# Mutations of a minibinder against a bacterial NIPSNAP family protein

The site on this bacterial NIPSNAP family protein posed a mixed chemical problem. Its helices presented aromatic and methionine side chains, while its strands placed aliphatic groups beside charged residues and backbone groups available for hydrogen bonding. A 94-residue minibinder faced this surface mainly through its third and fourth helices.

Target sequence: MINQLRLYTINPDLRDEFLARFEKHAARIMRDKYGFNILAMWLSGESARLRFIYLLSWTDKTAMNNSWAEFMADEEWRTIKKQFQEATPEPVLSIEDIVLEAAEFSSPL

Starting binder sequence: SVLGMSSSELEAEFEGLSNREKFEKAERLLEELKREMEAEGIDGPIYLFNAEEALDIARKPLESSPDTESPHASISVDALIAQLKRLAAAAQPK

In silico complex, binder last:
């Protein structure tokens, strides 16, 4: 069992556009089509430091890589992403992606 | 080759550049890294996905009016360089 933490810094002027795209399209496709196990999603900070953070769980790195490959190749998502790129400024200013192993003393998630 | 570069070598590639030049170089290095990962058969589609996300961040200031001086652009530049270093390190052959 491994976890994956993803941290986006969001242009606050495009907060609602990002959240709508993520909820209605990205998260839905991840969960419904490709079985992503998203444990939680958070917003943190205000104004210049708005962060969108989400935590995933995977059986192992192979499962993680396979599911990301399928999501990356998804035609619905590729079409939606292309449409957003043509119509709006990019809402995501920075991305961190951290693969995690639980410490022995951690509470289970 | 970007796959063969250390974090300090990647950082040095951006010394003395304007923000616009940094976006341009980050885009080129990310495209090359993505191609190298694909060509090497590196088993890590998450690396390719993360490279595509970074490319989206790099390209937008270059496509639109010169917004490369904004505080948001500076955040993106710093993060792109850090992300390029992380991707190159994670993709290293072992």
């Amino acid at each position: 069992m491994i976890n994956q933490l993803r941290l986006y810094t969001i242009n606050p002027d495009l907060r609602d556009e990002f959240l709508a795209r993520f909820e209605k399209h990205a998260a839905r496709i991840m969960r419904d089509k490709y079985g992503f196990n998203i444990l939680a999603m958070w917003l943190s900070g205000e104004s210049a430091r708005l962060r969108f953070i989400y935590l995933l769980s995977w059986t192992d790195k192979t499962a993680m890589n396979n599911s990301w490959a399928e999501f990356m190749a998804d035609e619905e998502w590729r079409t939606i992403k292309k449409q957003f790129q043509e119509a709006t400024p990019e809402p995501v200013l920075s991305i961190e992606d951290i693969v995690l192993e639980a410490a022995e003393f951690s509470s289970p998630l | 080759s970007v796959l063969g570069m250390s974090s300090s070598e990647l950082e040095a590639e951006f010394e003395g550049l304007s923000n616009r030049e940094k976006f341009e170089k980050a885009e080129r290095l990310l495209e090359e890294l993505k191609r190298e990962m694909e060509a090497e058969g590196i088993d890590g589609p998450i690396y390719l996905f993360n490279a595509e996300e970074a490319l989206d961040i790099a390209r937008k200031p270059l496509e639109s009016s010169p917004d490369t001086e904004s505080p948001h652009a500076s955040i993106s530049v710093d993060a792109l360089i850090a992300q390029l270093k992380r991707l190159a390190a994670a993709a290293q052959p072992k």

All structures and effects described here were computed, and none rests on a binding measurement. Each mutant was built on and compared with the template, the best design up to that point, beginning with the starting binder.

## F49L and N50R

With F49L and N50R engineered into helix 3, the binder was predicted to be an essentially unchanged partner for the target, and the template was kept. Leu49 retained the packing of Phe49 against target Trp68 and Met72 but did not reach Phe71. Arg50 replaced the hydrogen bonds from Asn50 to target Arg6 and Asp97 with a salt bridge to Asp97. Gains and losses may have offset each other.

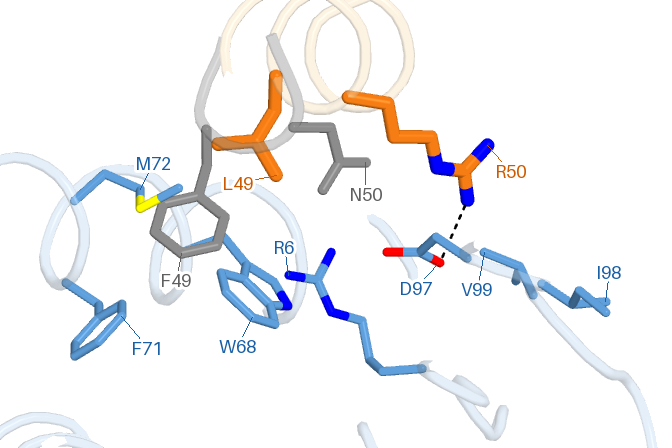
F49L and N50R near target Arg6, Trp68, Phe71, Met72 and Asp97, with old side chains gray, new ones orange and target residues blue. In every panel, a dashed line is a polar contact in that particular model; only those that persist from model to model count as bonds in the text.

## I46A and L48K

In the I46A and L48K mutant, predicted binding was greatly diminished, and neither mutation was retained. In the template, Ile46 and Leu48 of helix 3 lay against target Trp68 and Met72, respectively. The mutant could not be placed reliably on the target. Shortening one hydrophobic side chain and charging the other probably left this nonpolar patch poorly covered, although the two effects were not separated.

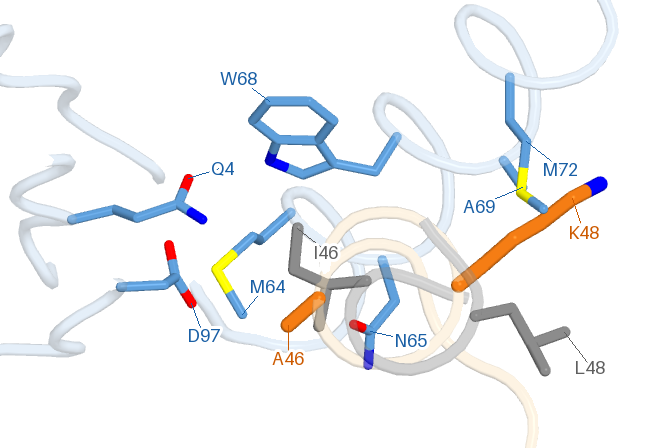
I46A and L48K, overlaid on the template's pose, near target Met64, Trp68 and Met72.

## H72V

With H72V, the binder was predicted to grip the target less well, so His72 stayed. This helix 4 histidine rested on target Leu93, which the shorter valine only grazed. Binder Asp56 and Lys60 also lost hydrogen bonds to target Gln85 and the Thr88 backbone, respectively. Reach appeared to matter more here than added hydrophobicity.

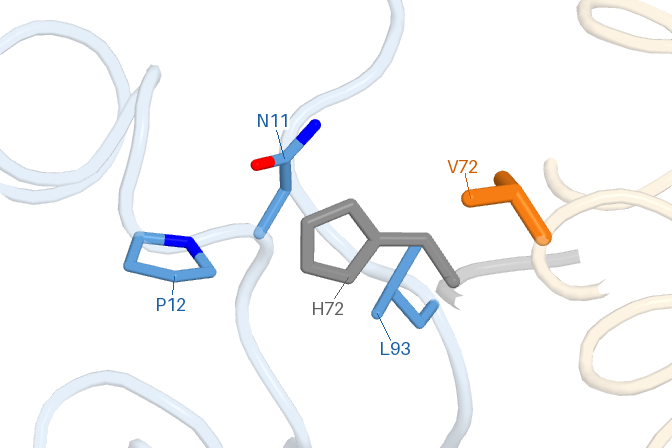
H72V beside target Asn11, Pro12 and Leu93.

## E52H and A79H

Computed binding by the E52H and A79H mutant resembled that of the template, which remained in place. Glu52 in helix 3 had only brushed target Met72 and Lys81, and His52 found no lasting partner. In helix 4, His79 kept the contact of Ala79 with target Ser94, packed against Ile95 and hydrogen-bonded to its backbone. The contacts did not explain why these additions brought no net benefit.

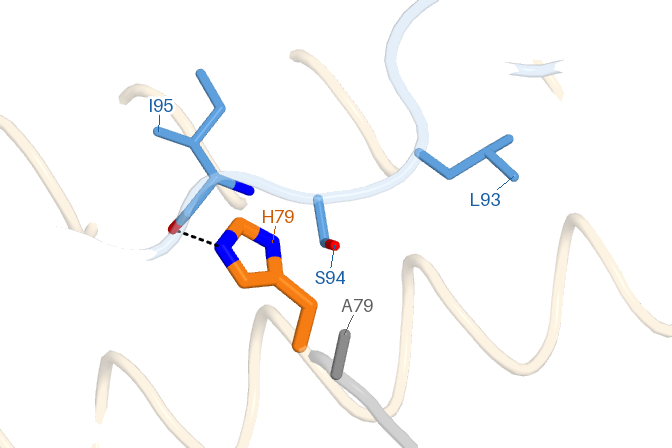
A79H beside target Leu93, Ser94 and Ile95.

## L3R and A79N

The combination of L3R and A79N outperformed the template in predicted binding and became the new template. Binder position 3, in a loop, made no persistent target contact with either side chain. Asn79 extended the packing of Ala79 from target Ser94 to Ile95 and hydrogen-bonded to the Ile95 backbone, as binder Gln83 now did too. A compact amide plausibly suited this strand. However, His79 had formed a similar bond without a gain, and a contribution from L3R could not be excluded.

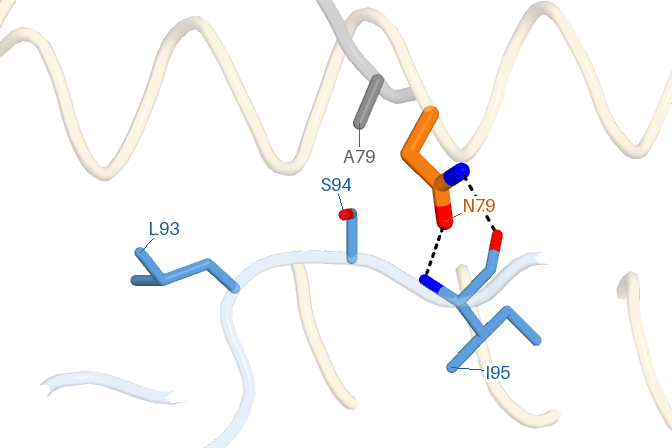
A79N beside target Leu93, Ser94 and Ile95.

## K60Y and S76Y

Engineering in K60Y and S76Y made the binder a looser predicted partner, and both were set aside. Lys60 in helix 3 had bonded to the backbone of target Gln85 and touched Glu90; Tyr60 bonded to Gln85 through its own backbone and lay against Gln85 and Glu86. In helix 4, Tyr76 exchanged the serine's hydrogen bond to the target Leu93 backbone for one to the Glu90 backbone. Accommodating the large rings may have shifted the binder, since contacts around its Phe49 also changed.

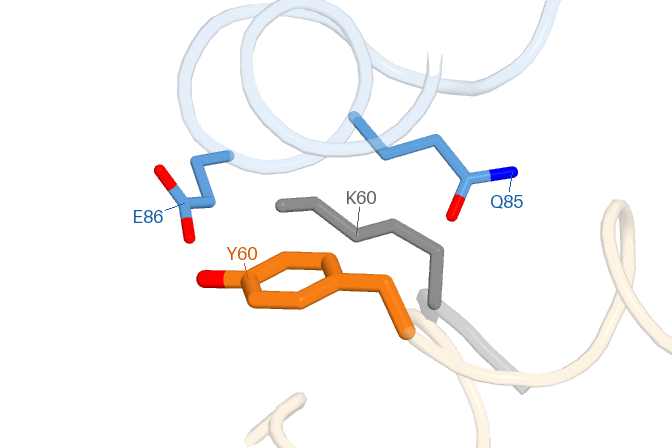
K60Y near target Gln85 and Glu86, with the template overlaid on the mutant's pose.

## E53D and I57E

For the E53D and I57E mutant, modelled binding fell sharply, and the template was unchanged. In the template model, Glu53 formed a salt bridge with target Lys81 and touched Ile95, while Ile57 lay against target Glu90, Val92 and Leu93. No dependable arrangement emerged for the mutant. A carboxylate at binder position 57 would probably be unwelcome among nonpolar and acidic neighbours, though shortening Glu53 may also have contributed.

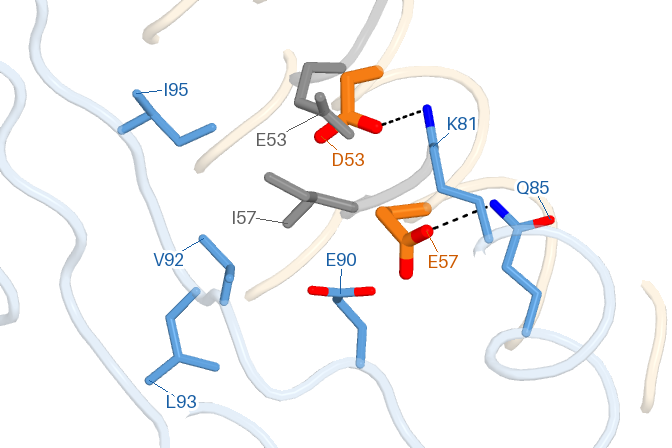
E53D and I57E near target Lys81, Glu90, Val92, Leu93 and Ile95.

## N50L and S76F

With N50L and S76F, the binder had a weaker predicted grip, and neither was carried forward. Leu50 still lay against target Ile95 and Asp97 but lacked the asparagine's hydrogen bonds to Arg6 and Asp97. Phe76 contacted target Glu90 and Leu93 at the cost of the serine's bond to the Leu93 backbone. Nonpolar contact apparently did not compensate for the polar interactions removed.

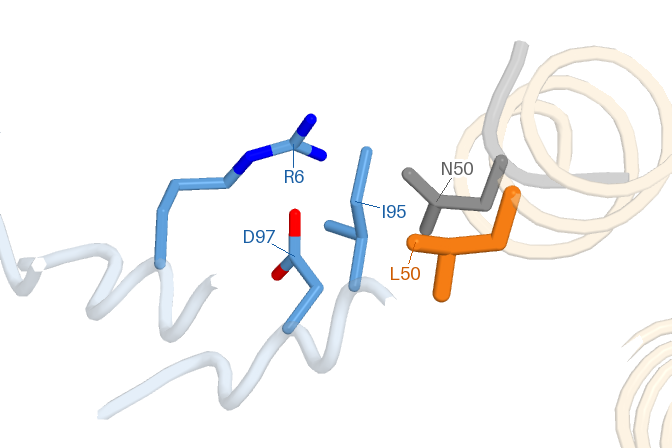
N50L beside target Arg6, Ile95 and Asp97.

## K60A

Predicted binding by the K60A mutant far surpassed that of the template, which it replaced. Ala60 gave up the lysine's hydrogen bond to the target Gln85 backbone, instead resting against Gln85 and keeping contact with Glu90. Binder Efficiency in packing also extended from Glu53 to target Tyr8. A small, helix-favoring residue may have let helix 3 settle without confining a flexible, charged chain, a reading consistent with the earlier mutant containing bulky Tyr60.

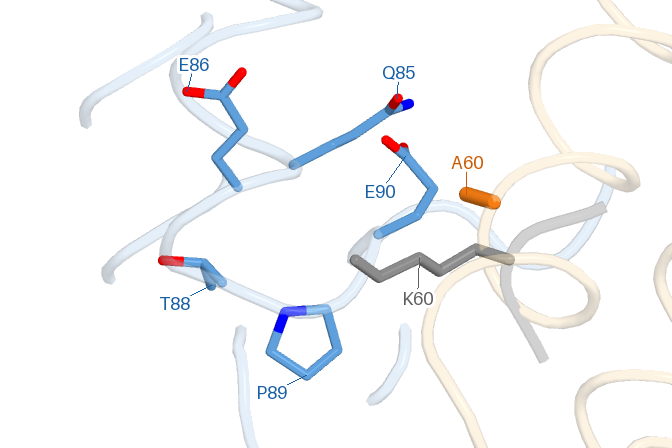
K60A near target Gln85, Thr88, Pro89 and Glu90.

## F49I

The F49I mutant roughly matched the template in computed binding and was not adopted. Ile49 covered the same target residues as Phe49, namely Trp68, Ala69 and Met72. Together with the earlier Leu49 mutant, this suggested that the position needed hydrophobic bulk but not necessarily an aromatic ring.

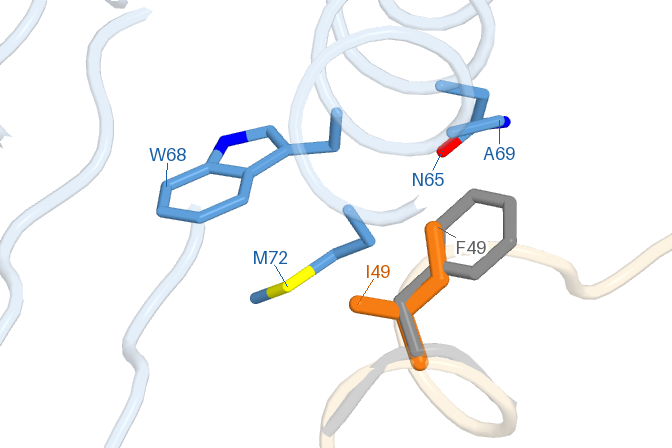
F49I beside target Asn65, Trp68, Ala69 and Met72.

## N50H and E53T

Once N50H and E53T were introduced, the binder was expected to be a much looser partner, and the template stood. His50 preserved the asparagine's hydrogen bonds to target Arg6 and Asp97. In this template, Glu53 formed a salt bridge with target Arg6, hydrogen-bonded to Tyr8 and packed against Tyr8 and Ile95, whereas Thr53 scarcely reached Ile95. The visible losses centred on binder position 53, but the larger histidine could also have been costly.

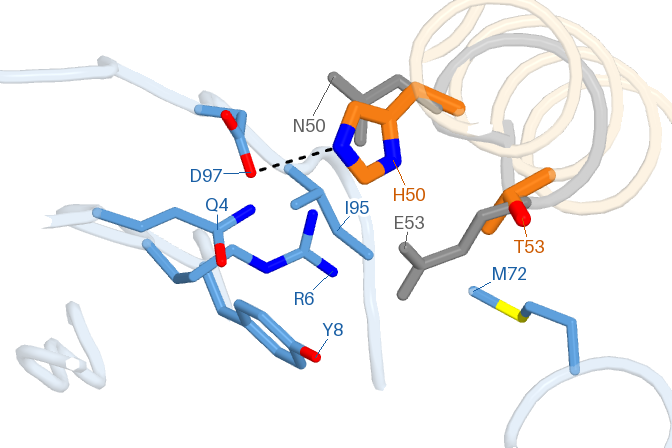
N50H and E53T near target Arg6, Tyr8, Ile95 and Asp97.

## A54P and I75F

In the A54P and I75F mutant, predicted binding was severely reduced, and both mutations were dropped. Binder Ala54 had lightly touched target Ile95, and binder Ile75 had rested on target Leu93. The mutant's position on the target was uncertain. Proline, which lacks a backbone amide hydrogen, may have distorted helix 3, while phenylalanine may have crowded the packing of helix 4.

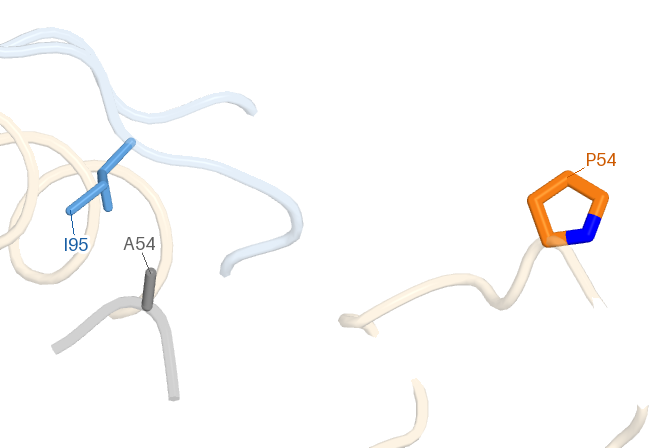
A54P, overlaid on the template's pose, beside target Ile95.

## I75K

With I75K, the binder was modelled as gripping the target far worse, so Ile75 was retained. The isoleucine's packing against target Leu93 disappeared, and Lys75 made no stable contact in its place. Binder Ile46 also lost its backbone hydrogen bond to target Asn65. A charged, flexible side chain was presumably a poor match for the target's leucine.

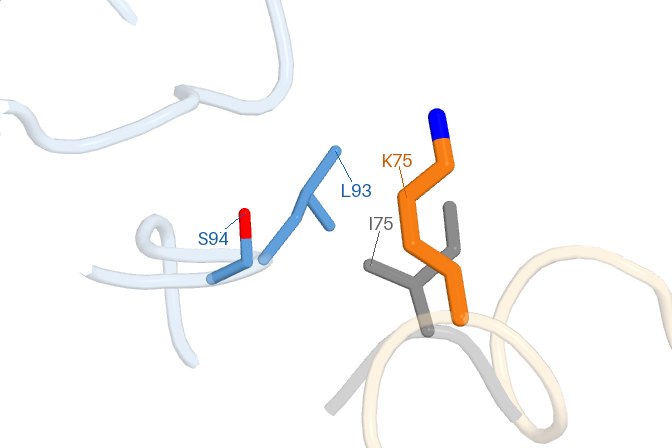
I75K beside target Leu93 and Ser94.

## N79R

Computed binding by the N79R mutant trailed far behind that of the template, which kept its asparagine. Asn79 had packed against target Ser94 and bonded to the Ile95 backbone; with Arg79, no trustworthy complex was obtained. Because alanine, histidine and asparagine had all been accommodated, arginine's length or charge was a likely obstacle.

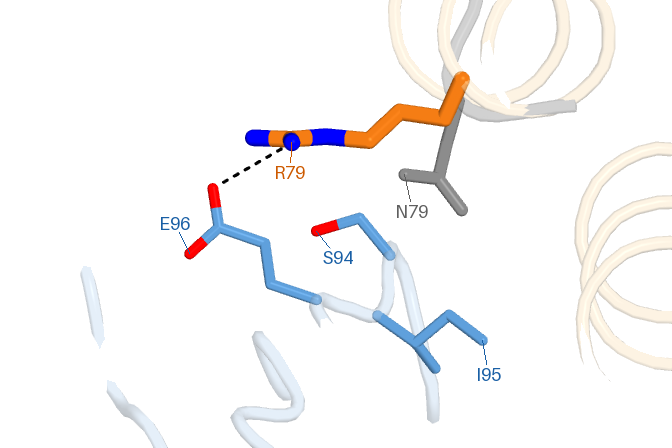
N79R near target Ser94, Ile95 and Glu96.

## I46L and Q83S

The pair I46L and Q83S greatly underperformed the template in predicted binding and was discarded. Leu46 kept contact with target Met64 but lost the isoleucine's packing on Trp68 and its backbone hydrogen bond to Asn65. In helix 4, Ser83 no longer reached target Ile95, whose backbone Gln83 had bonded. Altered branching at the first position, lost length at the second, or both could have been responsible.

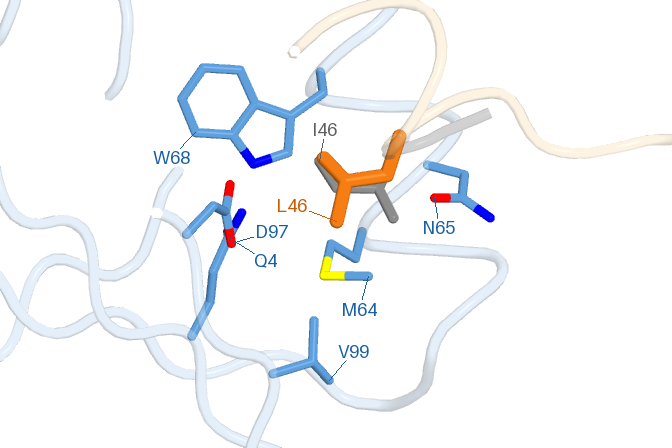
I46L near target Met64, Asn65 and Trp68.

## E53V

With E53V engineered in, the binder remained a comparable partner in the predictions, and the template was kept. Val53 lost the glutamate's salt bridge to target Arg6 and hydrogen bond to Tyr8, but held contact with Ile95 and added target Met72. Nonpolar packing seemed able to stand in for the polar network, whereas the similarly sized Thr53 had supplied little of either.

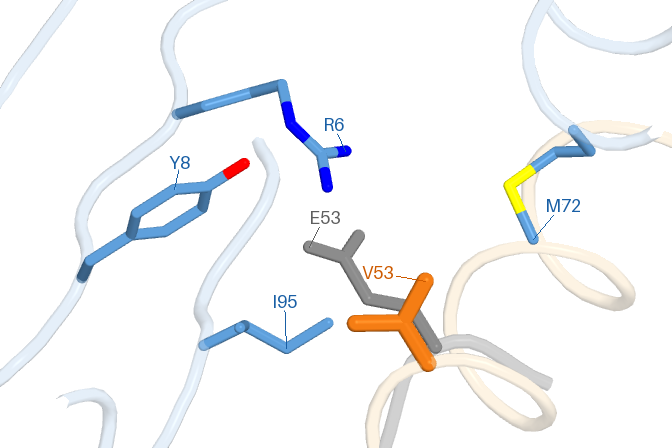
E53V among target Arg6, Tyr8, Met72 and Ile95.

## N50R

In the N50R single mutant, predicted binding was strongly diminished, and Asn50 stayed. Arg50 formed a salt bridge with target Asp97 and bonded to its backbone, but lost the hydrogen bond to target Arg6. Binder Ile46 also lost contacts with target Asn65 and Trp68. A long cation near Arg6 may have unsettled helix 3. The same mutation had been tolerated alongside F49L in the starting binder, so its cost apparently depended on the surrounding sequence.

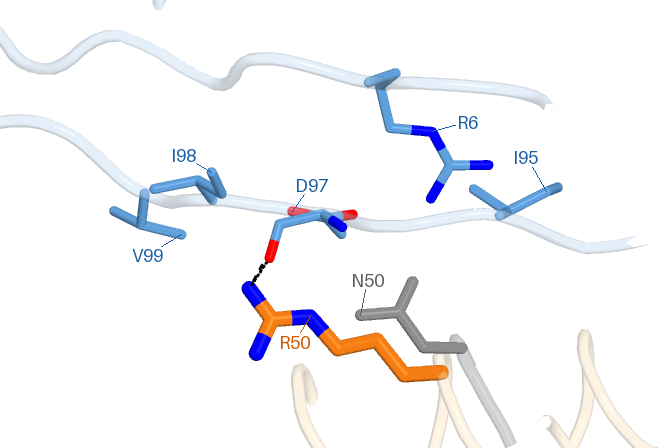
N50R near target Arg6, Ile95 and Asp97.

## R3L and P45G

With R3L and P45G, the binder was predicted to grip the target better, and both were kept. Position 3 returned to leucine, still without a lasting target contact. In the loop before helix 3, Gly45 only skimmed target Asn65, against which Pro45 had packed, and binder Asn50 lost its hydrogen bond to target Asp97. These contacts did not explain the gain. Glycine may have relaxed the loop, but neither mutation was tested alone.

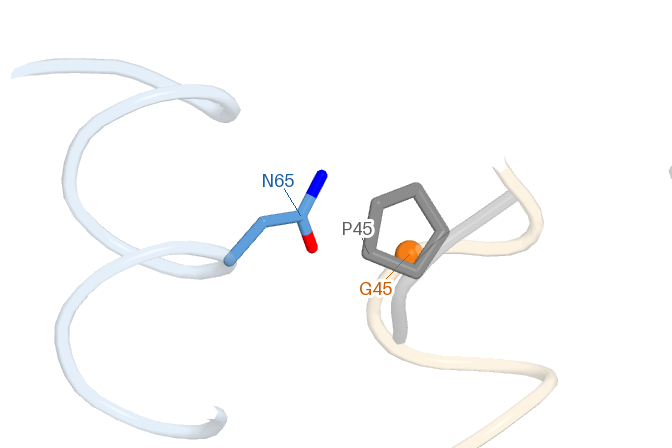
P45G beside target Asn65.

## The final design and the preferences of the site

This last template was the best design overall. It differed from the start by P45G, K60A and A79N, and was predicted to bind far better, with a confidently modelled interface.

Final binder sequence: SVLGMSSSELEAEFEGLSNREKFEKAERLLEELKREMEAEGIDGGIYLFNAEEALDIARAPLESSPDTESPHASISVDNLIAQLKRLAAAAQPK

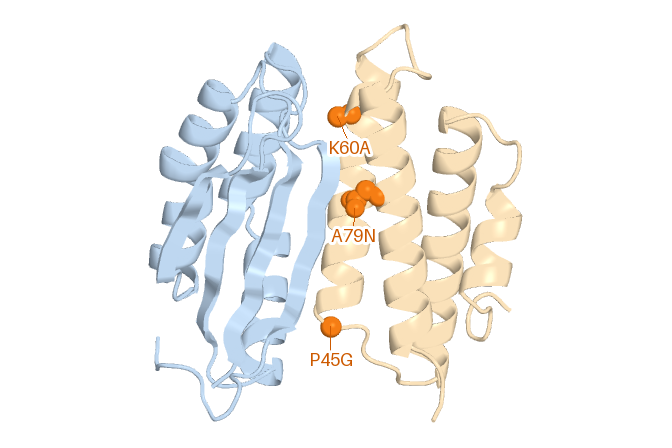
The final complex, with the target pale blue, the binder pale orange and side chains that differ from the start as orange spheres.

On binder helix 3, the predictions favored hydrophobic residues against nonpolar surfaces: Ile46 on target Met64 and Trp68, phenylalanine or a large aliphatic residue at 49 on target Trp68 and Met72, and Ile57 on target Val92 and Leu93. They also favored a compact asparagine at 50, between target Arg6 and Asp97, and especially a small alanine at 60. Binder position 53 accepted either glutamate or valine.

On helix 4, they favored His72 and Ile75 around target Leu93, with Ser76, Asn79 and Gln83 hydrogen-bonding to the target strand's backbone. Binder Arg86 did likewise but was never varied.

The predictions disfavored lysine at binder positions 60 and 75, valine at 72, arginine at 79 and, in the later template, arginine at 50. Paired mutations argued less directly against replacing Ile46, charging position 48 or 57, placing proline within helix 3, putting an aromatic ring at 76 or shortening Gln83. Overall, they favored side chains sized to the local surface, and an added salt bridge or hydrogen bond was no guarantee of a gain.